# Editing a nanobody against a YwqK family antitoxin

The target is a toxin-antitoxin system YwqK family antitoxin from Bacillaceae, possibly one domain of it.

Target: MEKNIFDKDYVVSKGTDFVEELWFSTHGDIVLDKPEEEGGKPFTGLVYELYNNGNLNYYANYVNGFIEGELIEFYKSGKLKAIKTLIHGQSNGQERRWHENGKKVLREIINLV

Starting nanobody: QVQLVETGGGLVQAGGSLRLSCAASGRRFGRYYMAWFRQAPGTEREFVALIDSGGSTKYADSVKGRFVISRDNDKNMAYLQMNSLKSEDTAIYYCGAAMFPDEEGPVYDDDIAYWGQGTQVTVSS

Backbone model:
Amino acid sequence: MEKNIFDKDYVVSKGTDFVEELWFSTHGDIVLDKPEEEGGKPFTGLVYELYNNGNLNYYANYVNGFIEGELIEFYKSGKLKAIKTLIHGQSNGQERRWHENGKKVLREIINLV
Amino acid sequence: QVQLVETGGGLVQAGGSLRLSCAASGRRFGRYYMAWFRQAPGTEREFVALIDSGGSTKYADSVKGRFVISRDNDKNMAYLQMNSLKSEDTAIYYCGAAMFPDEEGPVYDDDIAYWGQGTQVTVSS
């Protein structure tokens, strides 16, 4: 783990709650800053979702309605689960994963470049 | 908050059919993986079926060929058609949703971000 992984308090203070504040376009491809029928525009910024227990599910940066860069995912317990790289909202196959006990998963997931 | 509500459970004779529905609210679920799990008394909750955002499906071996998962993204709904029911299918059935499941899909309950309350299915012999 080479970079700072933000904790919940930082992410919530700086980011936008996907469930409470953002919408999908009608066809589900683009994340918007309000409902499409209300003139929603593609969102840019740090985005997060919480599990129903209040723990961080994931965070990522959106650019013009798509995830660009690292998607950081957590287990419901709060433990780190995965770091995935997305380009225009799509995985490029590069990821690192951990078991919930914190041990790194060493199997390589197929890299589709 | 995101909420999932299951309906359609009930009592049915072995060999019969039942259709479960899962209504999602709080946001549109078109990009989410939707899944059904079940739990019989004294057991751990087990995977039943999943459907990804593009409509591809996966099933537990015990239900393949008898159960069909589907979704209607315009209505924010997922469904489980259960055919040829057996007494071993008796359980509480839970709808679940995940946006970013593991590569193998949300086949474990810790992959699910949002759960419904469950609906009872009872299959009489």
């Amino acid at each position: 783990m080479e970079k700072n992984i933000f904790d919940k308090d930082y992410v919530v203070s700086k980011g936008t709650d996907f469930v409470e504040e953002l919408w999908f376009s009608t066809h589900g491809d683009i994340v918007l800053d309000k409902p499409e029928e209300e003139g929603g525009k593609p969102f840019t910024g740090l985005v997060y979702e919480l599990y129903n227990n209040g723990n961080l599910n994931y965070y990522a940066n959106y650019v013009n309605g798509f995830i660009e860069g690292e998607l950081i995912e957590f287990y419901k317990s709060g433990k780190l689960k995965a770091i995935k790289t997305l380009i225009h909202g799509q995985s490029n196959g590069q990821e690192r994963r951990w078991h919930e006990n914190g041990k790194k998963v060493l199997r390589e997931i197929i890299n589709l470049v | 908050q995101v909420q999932l509500v299951e309906t359609g459970g009930g009592l049915v004779q072995a060999g019969g059919s039942l259709r479960l529905s899962c209504a999602a609210s709080g946001r549109r679920f078109g990009r989410y993986y939707m899944a059904w799990f079940r739990q019989a008394p004294g057991t751990e909750r087990e995977f039943v079926a999943l459907i990804d955002s593009g409509g591809s499906t996966k099933y537990a071996d015990s239900v393949k060929g008898r159960f069909v998962i589907s979704r209607d993204n315009d209505k924010n709904m997922a469904y489980l058609q259960m055919n040829s029911l057996k007494s071993e299918d008796t359980a509480i059935y839970y709808c679940g949703a995940a946006m970013f499941p593991d590569e193998e899909g949300p086949v474990y309950d810790d992959d699910i971000a949002y759960w419904g309350q469950g609906t009872q299915v009872t299959v009489s012999s």

Residues are numbered sequentially along each chain, without an antibody numbering scheme. Structures and outcomes alike come from comparing computer predictions, not from measurements.

The binder starts with CDR1 against the target's F18, L22, F24 and neighboring loop. In CDR3, M99 and F100 rest on a patch around the target's Y58, while D102 and D111 form salt bridges with the target's R97 and K81. The binder's Y32 and Y114 both hydrogen-bond to the target's E49.

Each mutant is made from, and compared with, the best design so far. Edited positions always belong to the binder.

## Mutant 1

Problem: What does F to W at position 100 do?

Solution: The modelled interface deteriorates sharply, and the binder cannot be placed reliably. In CDR3, F100 lies against the target's Y58, I67, L71 and E73. The larger indole probably does not fit this mostly hydrophobic site.

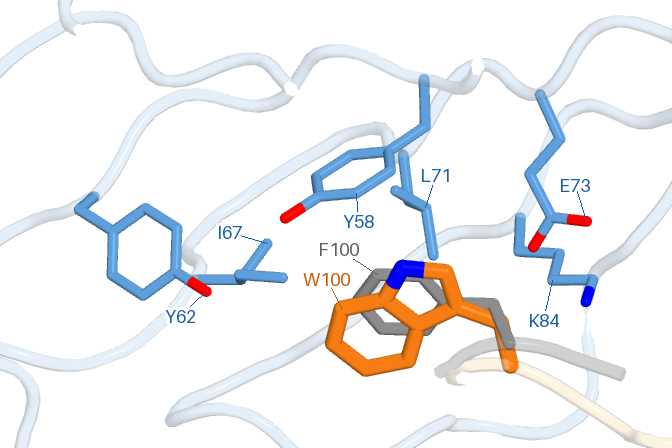
F to W at position 100 near target Y58, I67 and L71, with the old side chain gray, the new one orange and target residues blue. Only one of the repeated predictions is pictured each time, with dashes for its possible hydrogen bonds; some don't hold up in repeat predictions, and the text doesn't count them.

## Mutant 2

Problem: How does R to H at position 28 fare?

Solution: Predicted binding is stronger, and the edit is kept. This CDR1 arginine only grazes the target's F24 and T26. Histidine nestles against the target's F18, V19, W23 and F24 and hydrogen-bonds to the backbone of F18 and L22. A compact polar ring seems to suit a spot offering both greasy side chains and backbone partners.

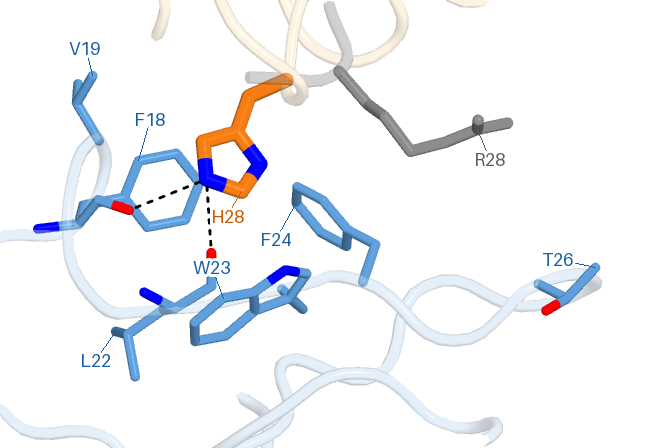
R to H at position 28, with target F18, V19, L22, W23 and F24.

## Mutant 3

Problem: What follows from D to F at position 110 with D to L at position 111?

Solution: The pair is expected to hurt. F110 still touches the target's Y75 but loses a backbone hydrogen bond to its K81, and L111 gives up the salt bridge to that lysine. Either loss could be responsible.

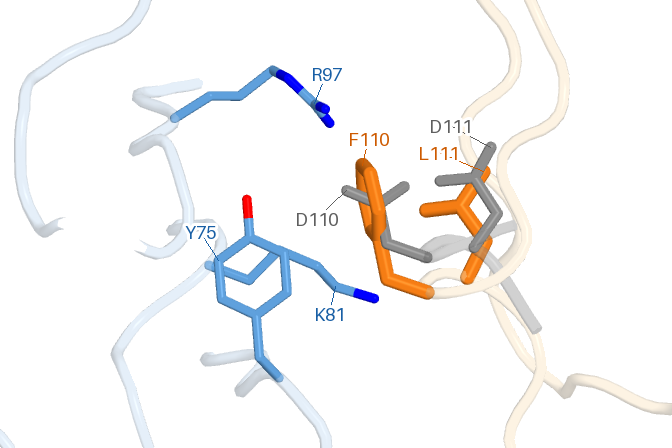
D to F at position 110 and D to L at position 111, with target Y75 and K81.

## Mutant 4

Problem: What about A to M at position 113?

Solution: The mutant scores about level with the best design so far and is not kept. Alanine touches the target's Y51, whereas methionine reaches its N57 and Y58 instead, apparently an even trade.

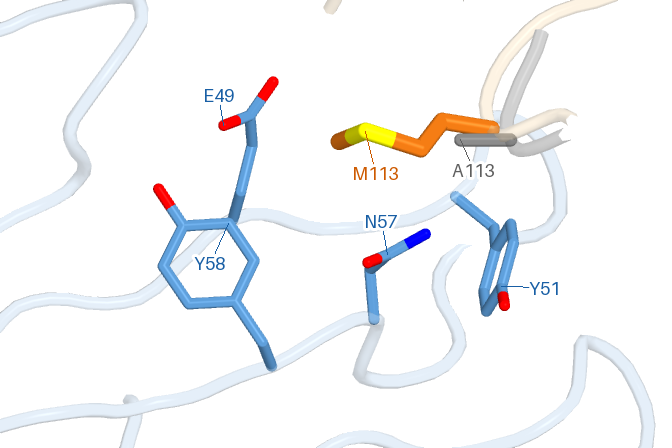
A to M at position 113, with target Y51, N57 and Y58.

## Mutant 5

Problem: How does H to Y at position 28 compare?

Solution: It scores far below the best design so far, with no dependable binding orientation. Tyrosine is probably too long to reproduce histidine's hydrogen bonds to the backbone of the target's F18 and L22.

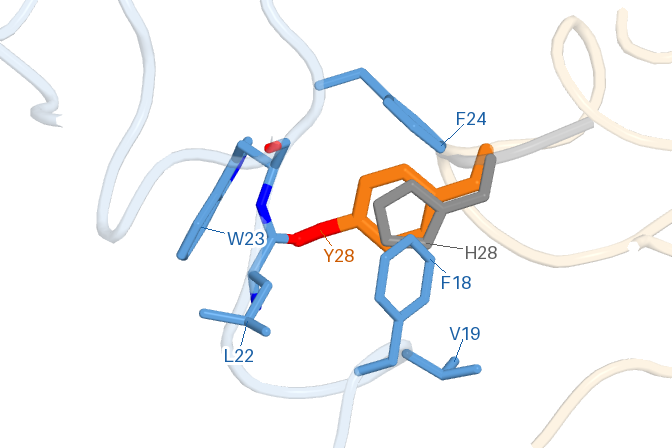
H to Y at position 28, with target F18, L22 and W23.

## Mutant 6

Problem: What happens with F to L at position 100 and D to E at position 110?

Solution: Predicted binding is much weaker. L100 still meets the target's Y58 and L71 and picks up E73, but misses I67. E110 only brushes the target's Y75 and loses the backbone bond to K81. Both edits conserve chemical character, so shape may matter, though their effects cannot be separated.

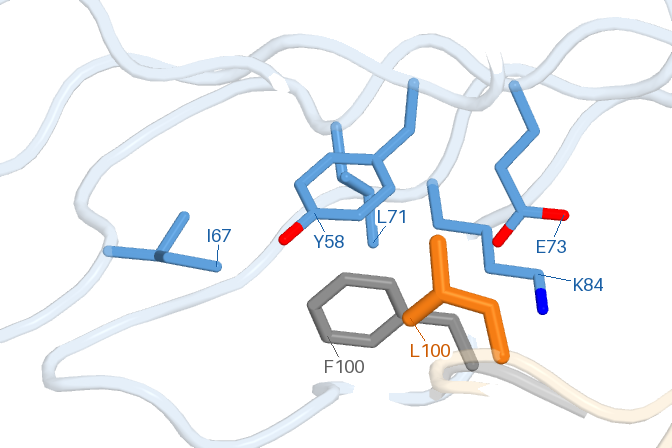
F to L at position 100, with target Y58, I67, L71 and E73.

## Mutant 7

Problem: What is the effect of D to R at position 110?

Solution: The modelled interface deteriorates. Arginine retains contact with the target's Y75 but not the backbone bond to K81. Every replacement tried here loses that bond, suggesting that the short aspartate helps position the loop.

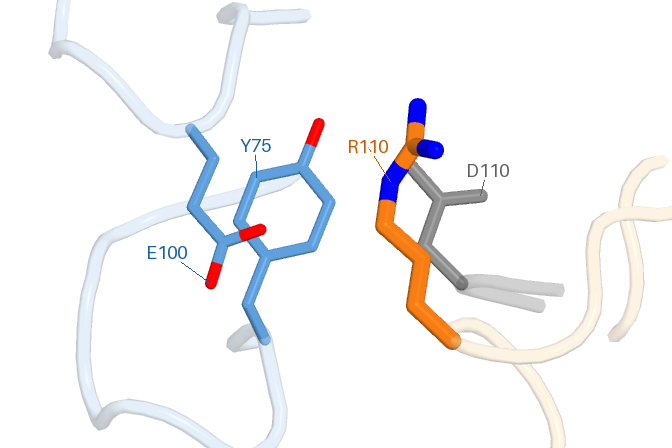
D to R at position 110, with target Y75 and E100.

## Mutant 8

Problem: What does Y to F at position 32 do?

Solution: This edit is expected to hurt badly. In CDR1, Y32 leans on the target's E49 and hydrogen-bonds to it, while phenylalanine makes no lasting contact. Only the hydroxyl is removed, which points to that bond as an anchor.

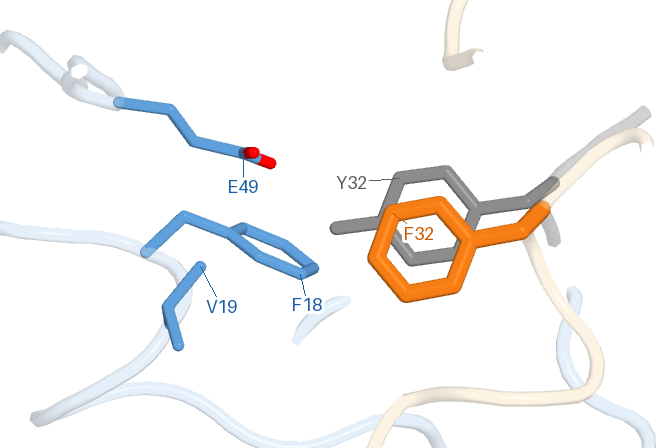
Y to F at position 32, with target F18, V19 and E49.

## Mutant 9

Problem: And Y to N at position 32?

Solution: Predicted binding is far weaker. Asparagine can donate hydrogen bonds, yet it fails to engage the target's E49. The position seems to need tyrosine's reach as well as a donor.

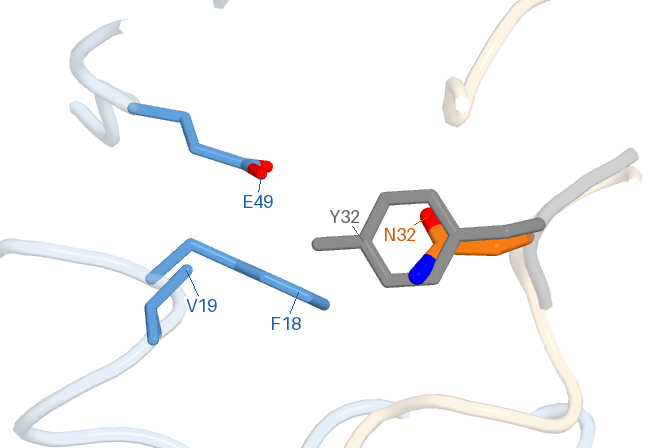
Y to N at position 32, with target F18, V19 and E49.

## Mutant 10

Problem: How do D to W at position 111 and A to W at position 113 fare together?

Solution: The mutant scores below the best design so far. W111 exchanges the salt bridge to the target's K81 for contact with R97. W113 leaves the target's Y51 for E49, N57 and Y58. The added surface apparently does not repay these losses, but neither edit can be singled out.

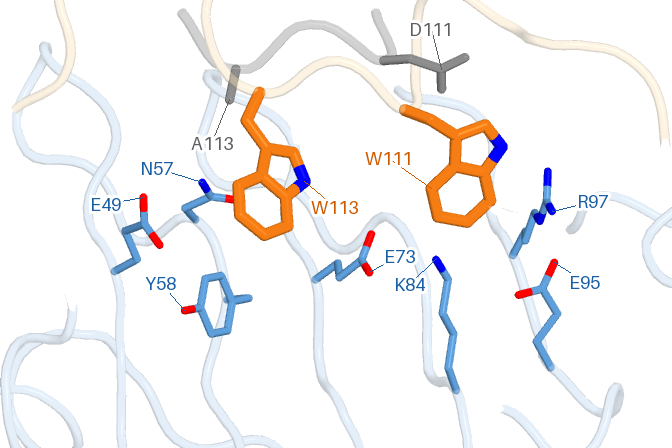
D to W at position 111 and A to W at position 113, with target E49, N57, Y58 and R97.

## Mutant 11

Problem: What comes of R to V at position 31?

Solution: Predicted binding is essentially unchanged, and arginine stays. R31 touches the target's F24, bonds to the G28 backbone and forms a salt bridge with D29. Valine merely contacts the target's F18, so those polar interactions, perhaps exposed to water, appear to be worth little.

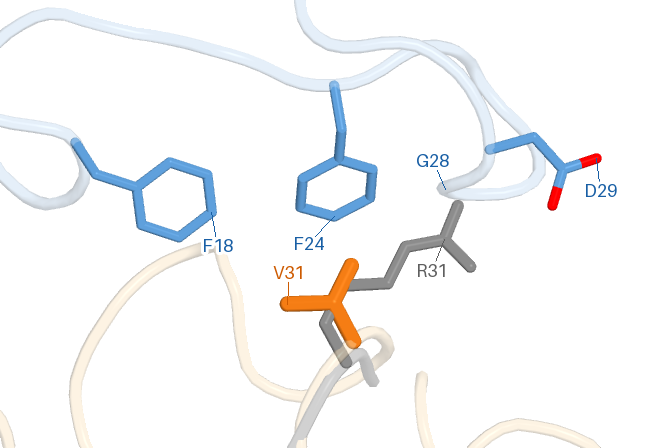
R to V at position 31, with target F18, F24, G28 and D29.

## Mutant 12

Problem: What about F to I at position 100?

Solution: The modelled interface deteriorates severely, leaving the binder's placement uncertain. Isoleucine is hydrophobic, but its branched shape probably cannot cover the target's Y58, I67 and L71 as the flat ring does.

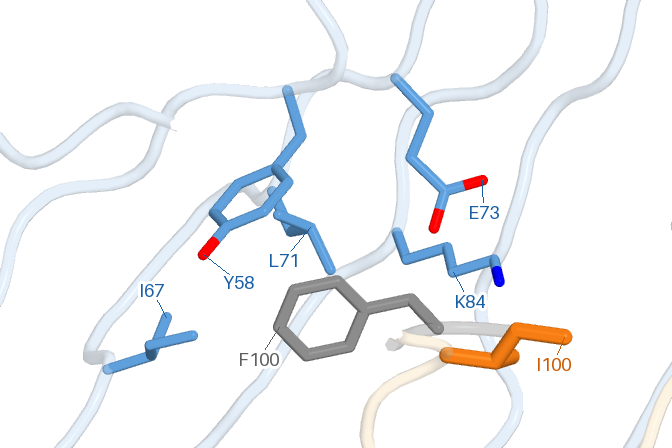
F to I at position 100, with target Y58, I67 and L71.

## Mutant 13

Problem: What is the effect of Y to F at position 114?

Solution: The mutant scores far below the best design so far. The ring, at the end of CDR3, remains against the target's Y51 and N52, but the hydrogen bonds to E49 and the L50 backbone vanish. As at position 32, a hydroxyl facing the target's glutamate appears crucial.

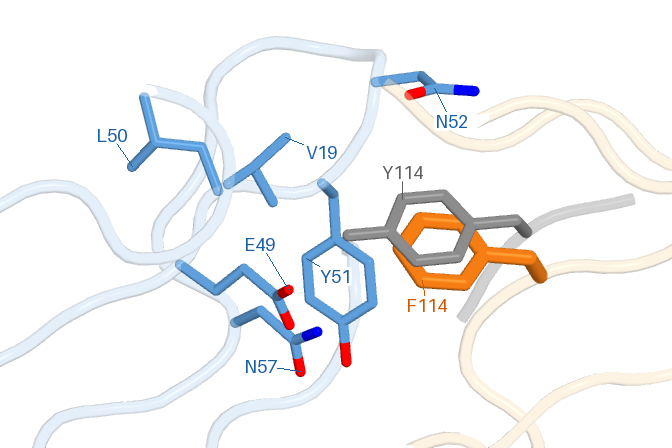
Y to F at position 114, with target E49, L50, Y51 and N52.

## Mutant 14

Problem: How does A to L at position 113 compare?

Solution: The modelled interface improves, and leucine is carried forward. It preserves alanine's contact with the target's Y51 and adds E49 and N57, probably filling spare room that methionine and tryptophan overshoot. The gain comes even though the binder's Y114 loses its bond to the target's L50 backbone.

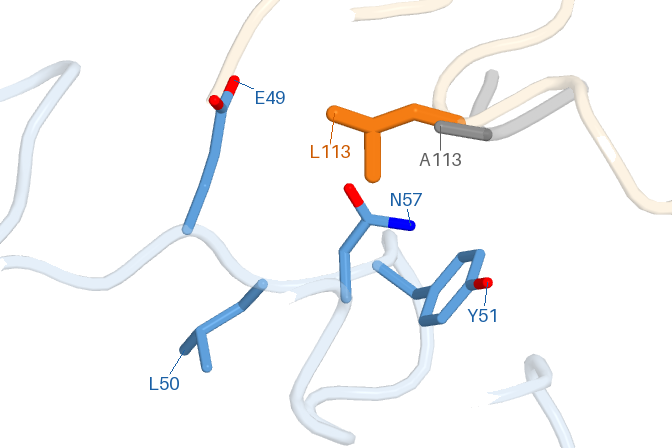
A to L at position 113, with target E49, Y51 and N57.

## Mutant 15

Problem: What does R to Y at position 31 do?

Solution: It is expected to hurt. Tyrosine keeps contact with the target's F24, adds F18 and V31, and bonds to the backbone of D29 instead of G28. These contacts do not explain the decline.

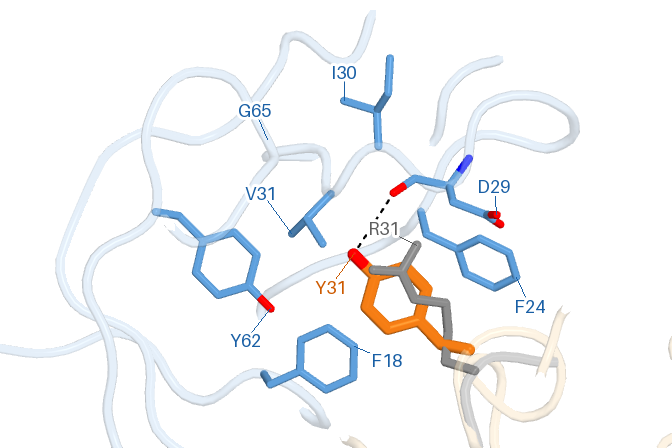
R to Y at position 31, with target F18, F24, D29 and V31.

## Mutant 16

Problem: What follows from D to M at position 111 with L to Y at position 113?

Solution: Predicted binding is weaker. M111 loses the salt bridge and only skims the target's K81 and R97, while Y113 swaps the target's Y51 for Y58. This echoes mutant 10, and again either edit could be the cause.

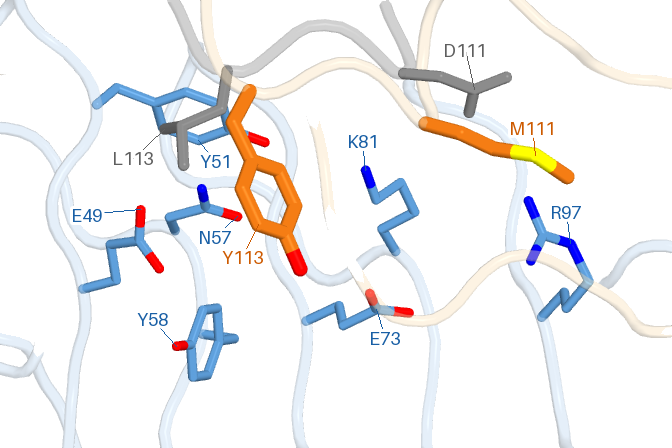
D to M at position 111 and L to Y at position 113, with target Y51, Y58, K81 and R97.

## Mutant 17

Problem: What happens with F to R at position 100?

Solution: The mutant scores far below the best design so far and finds no convincing placement. Although the target's E73 is nearby, a flexible, charged side chain is probably a poor match for its Y58, I67 and L71.

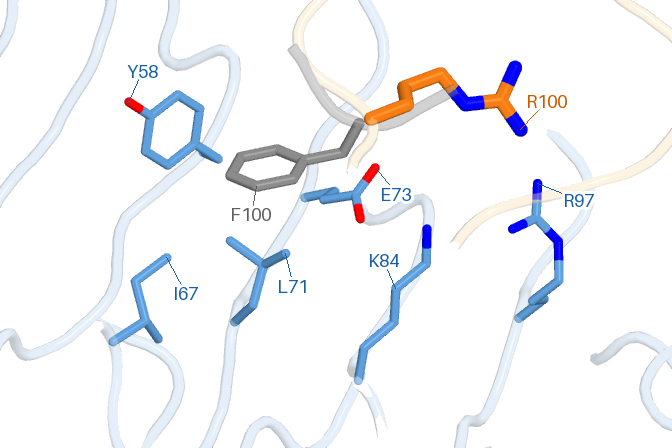
F to R at position 100, laid onto the earlier design's pose, with target Y58, I67, L71 and E73.

## Mutant 18

Problem: How does R to G at position 27 fare?

Solution: Predicted binding is much weaker. In CDR1, R27 hydrogen-bonds to the backbone of the target's V19, E20 and L22 and lies against W23, plausibly capping the end of a helix. Glycine holds none of these contacts and may also loosen the loop.

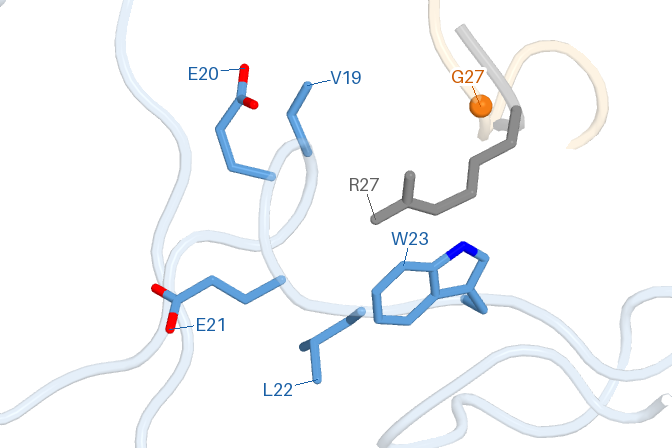
R to G at position 27, with target V19, E20, L22 and W23.

## Mutant 19

Problem: What comes of D to S at position 102 with Y to R at position 108?

Solution: The pair is expected to help, and both edits are kept. Neither CDR3 position has a persistent target contact beforehand, D102's initial salt bridge having lapsed. S102 now hydrogen-bonds to the target's R97, while R108 brings a like charge close to it. The new bond may explain the gain, but neither edit is tested alone.

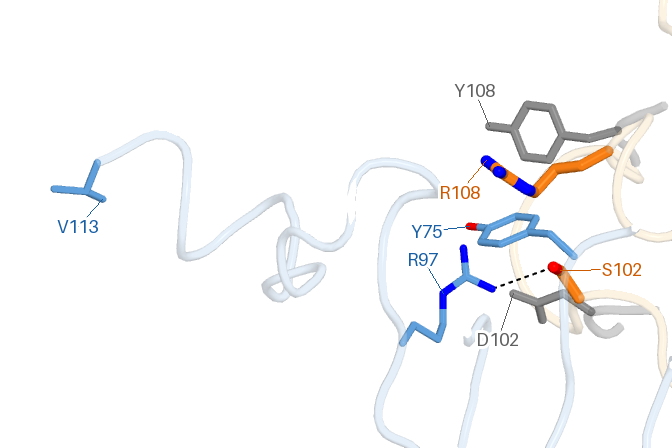
D to S at position 102 and Y to R at position 108, with target Y75 and R97.

## The final design

Mutant 19 is the best overall, scoring far above the start with a confidently predicted interface. It carries R to H at position 28, D to S at position 102, Y to R at position 108 and A to L at position 113.

Final nanobody: QVQLVETGGGLVQAGGSLRLSCAASGRHFGRYYMAWFRQAPGTEREFVALIDSGGSTKYADSVKGRFVISRDNDKNMAYLQMNSLKSEDTAIYYCGAAMFPSEEGPVRDDDILYWGQGTQVTVSS

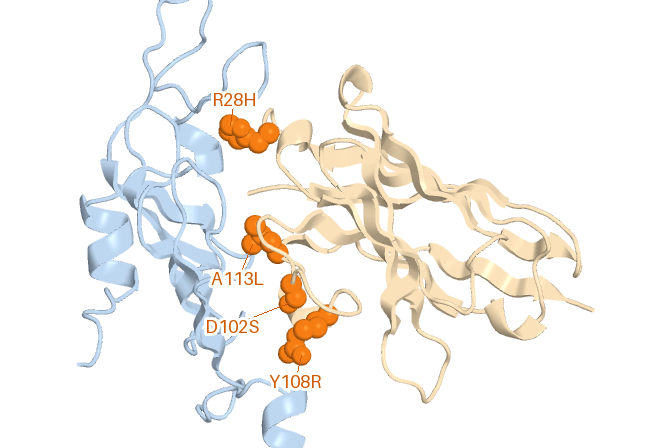
The final complex, with the target pale blue, the binder pale orange and side chains that differ from the start as orange spheres.

## What this target wants from a binder

The predictions favor arginine at binder position 27 and histidine at 28, both bonding to the target's backbone between F18 and L22. They favor tyrosines at 32 and 114, with hydroxyls that reach the target's E49, and phenylalanine at 100 against its Y58, I67 and L71.

Around this core, they prefer leucine at binder position 113 and aspartates at 110 and 111 beside the target's K81, although 111 is never edited alone. Serine at 102 and arginine at 108 are supported only as a pair. Position 31 accepts arginine or valine.

The models argue against removing either tyrosine hydroxyl, stripping the side chain from 27, placing tyrosine at 28 or 31, reversing the charge at 110, or changing the shape at 100. Close fit and well-placed hydrogen bonds appear to count for more than added bulk.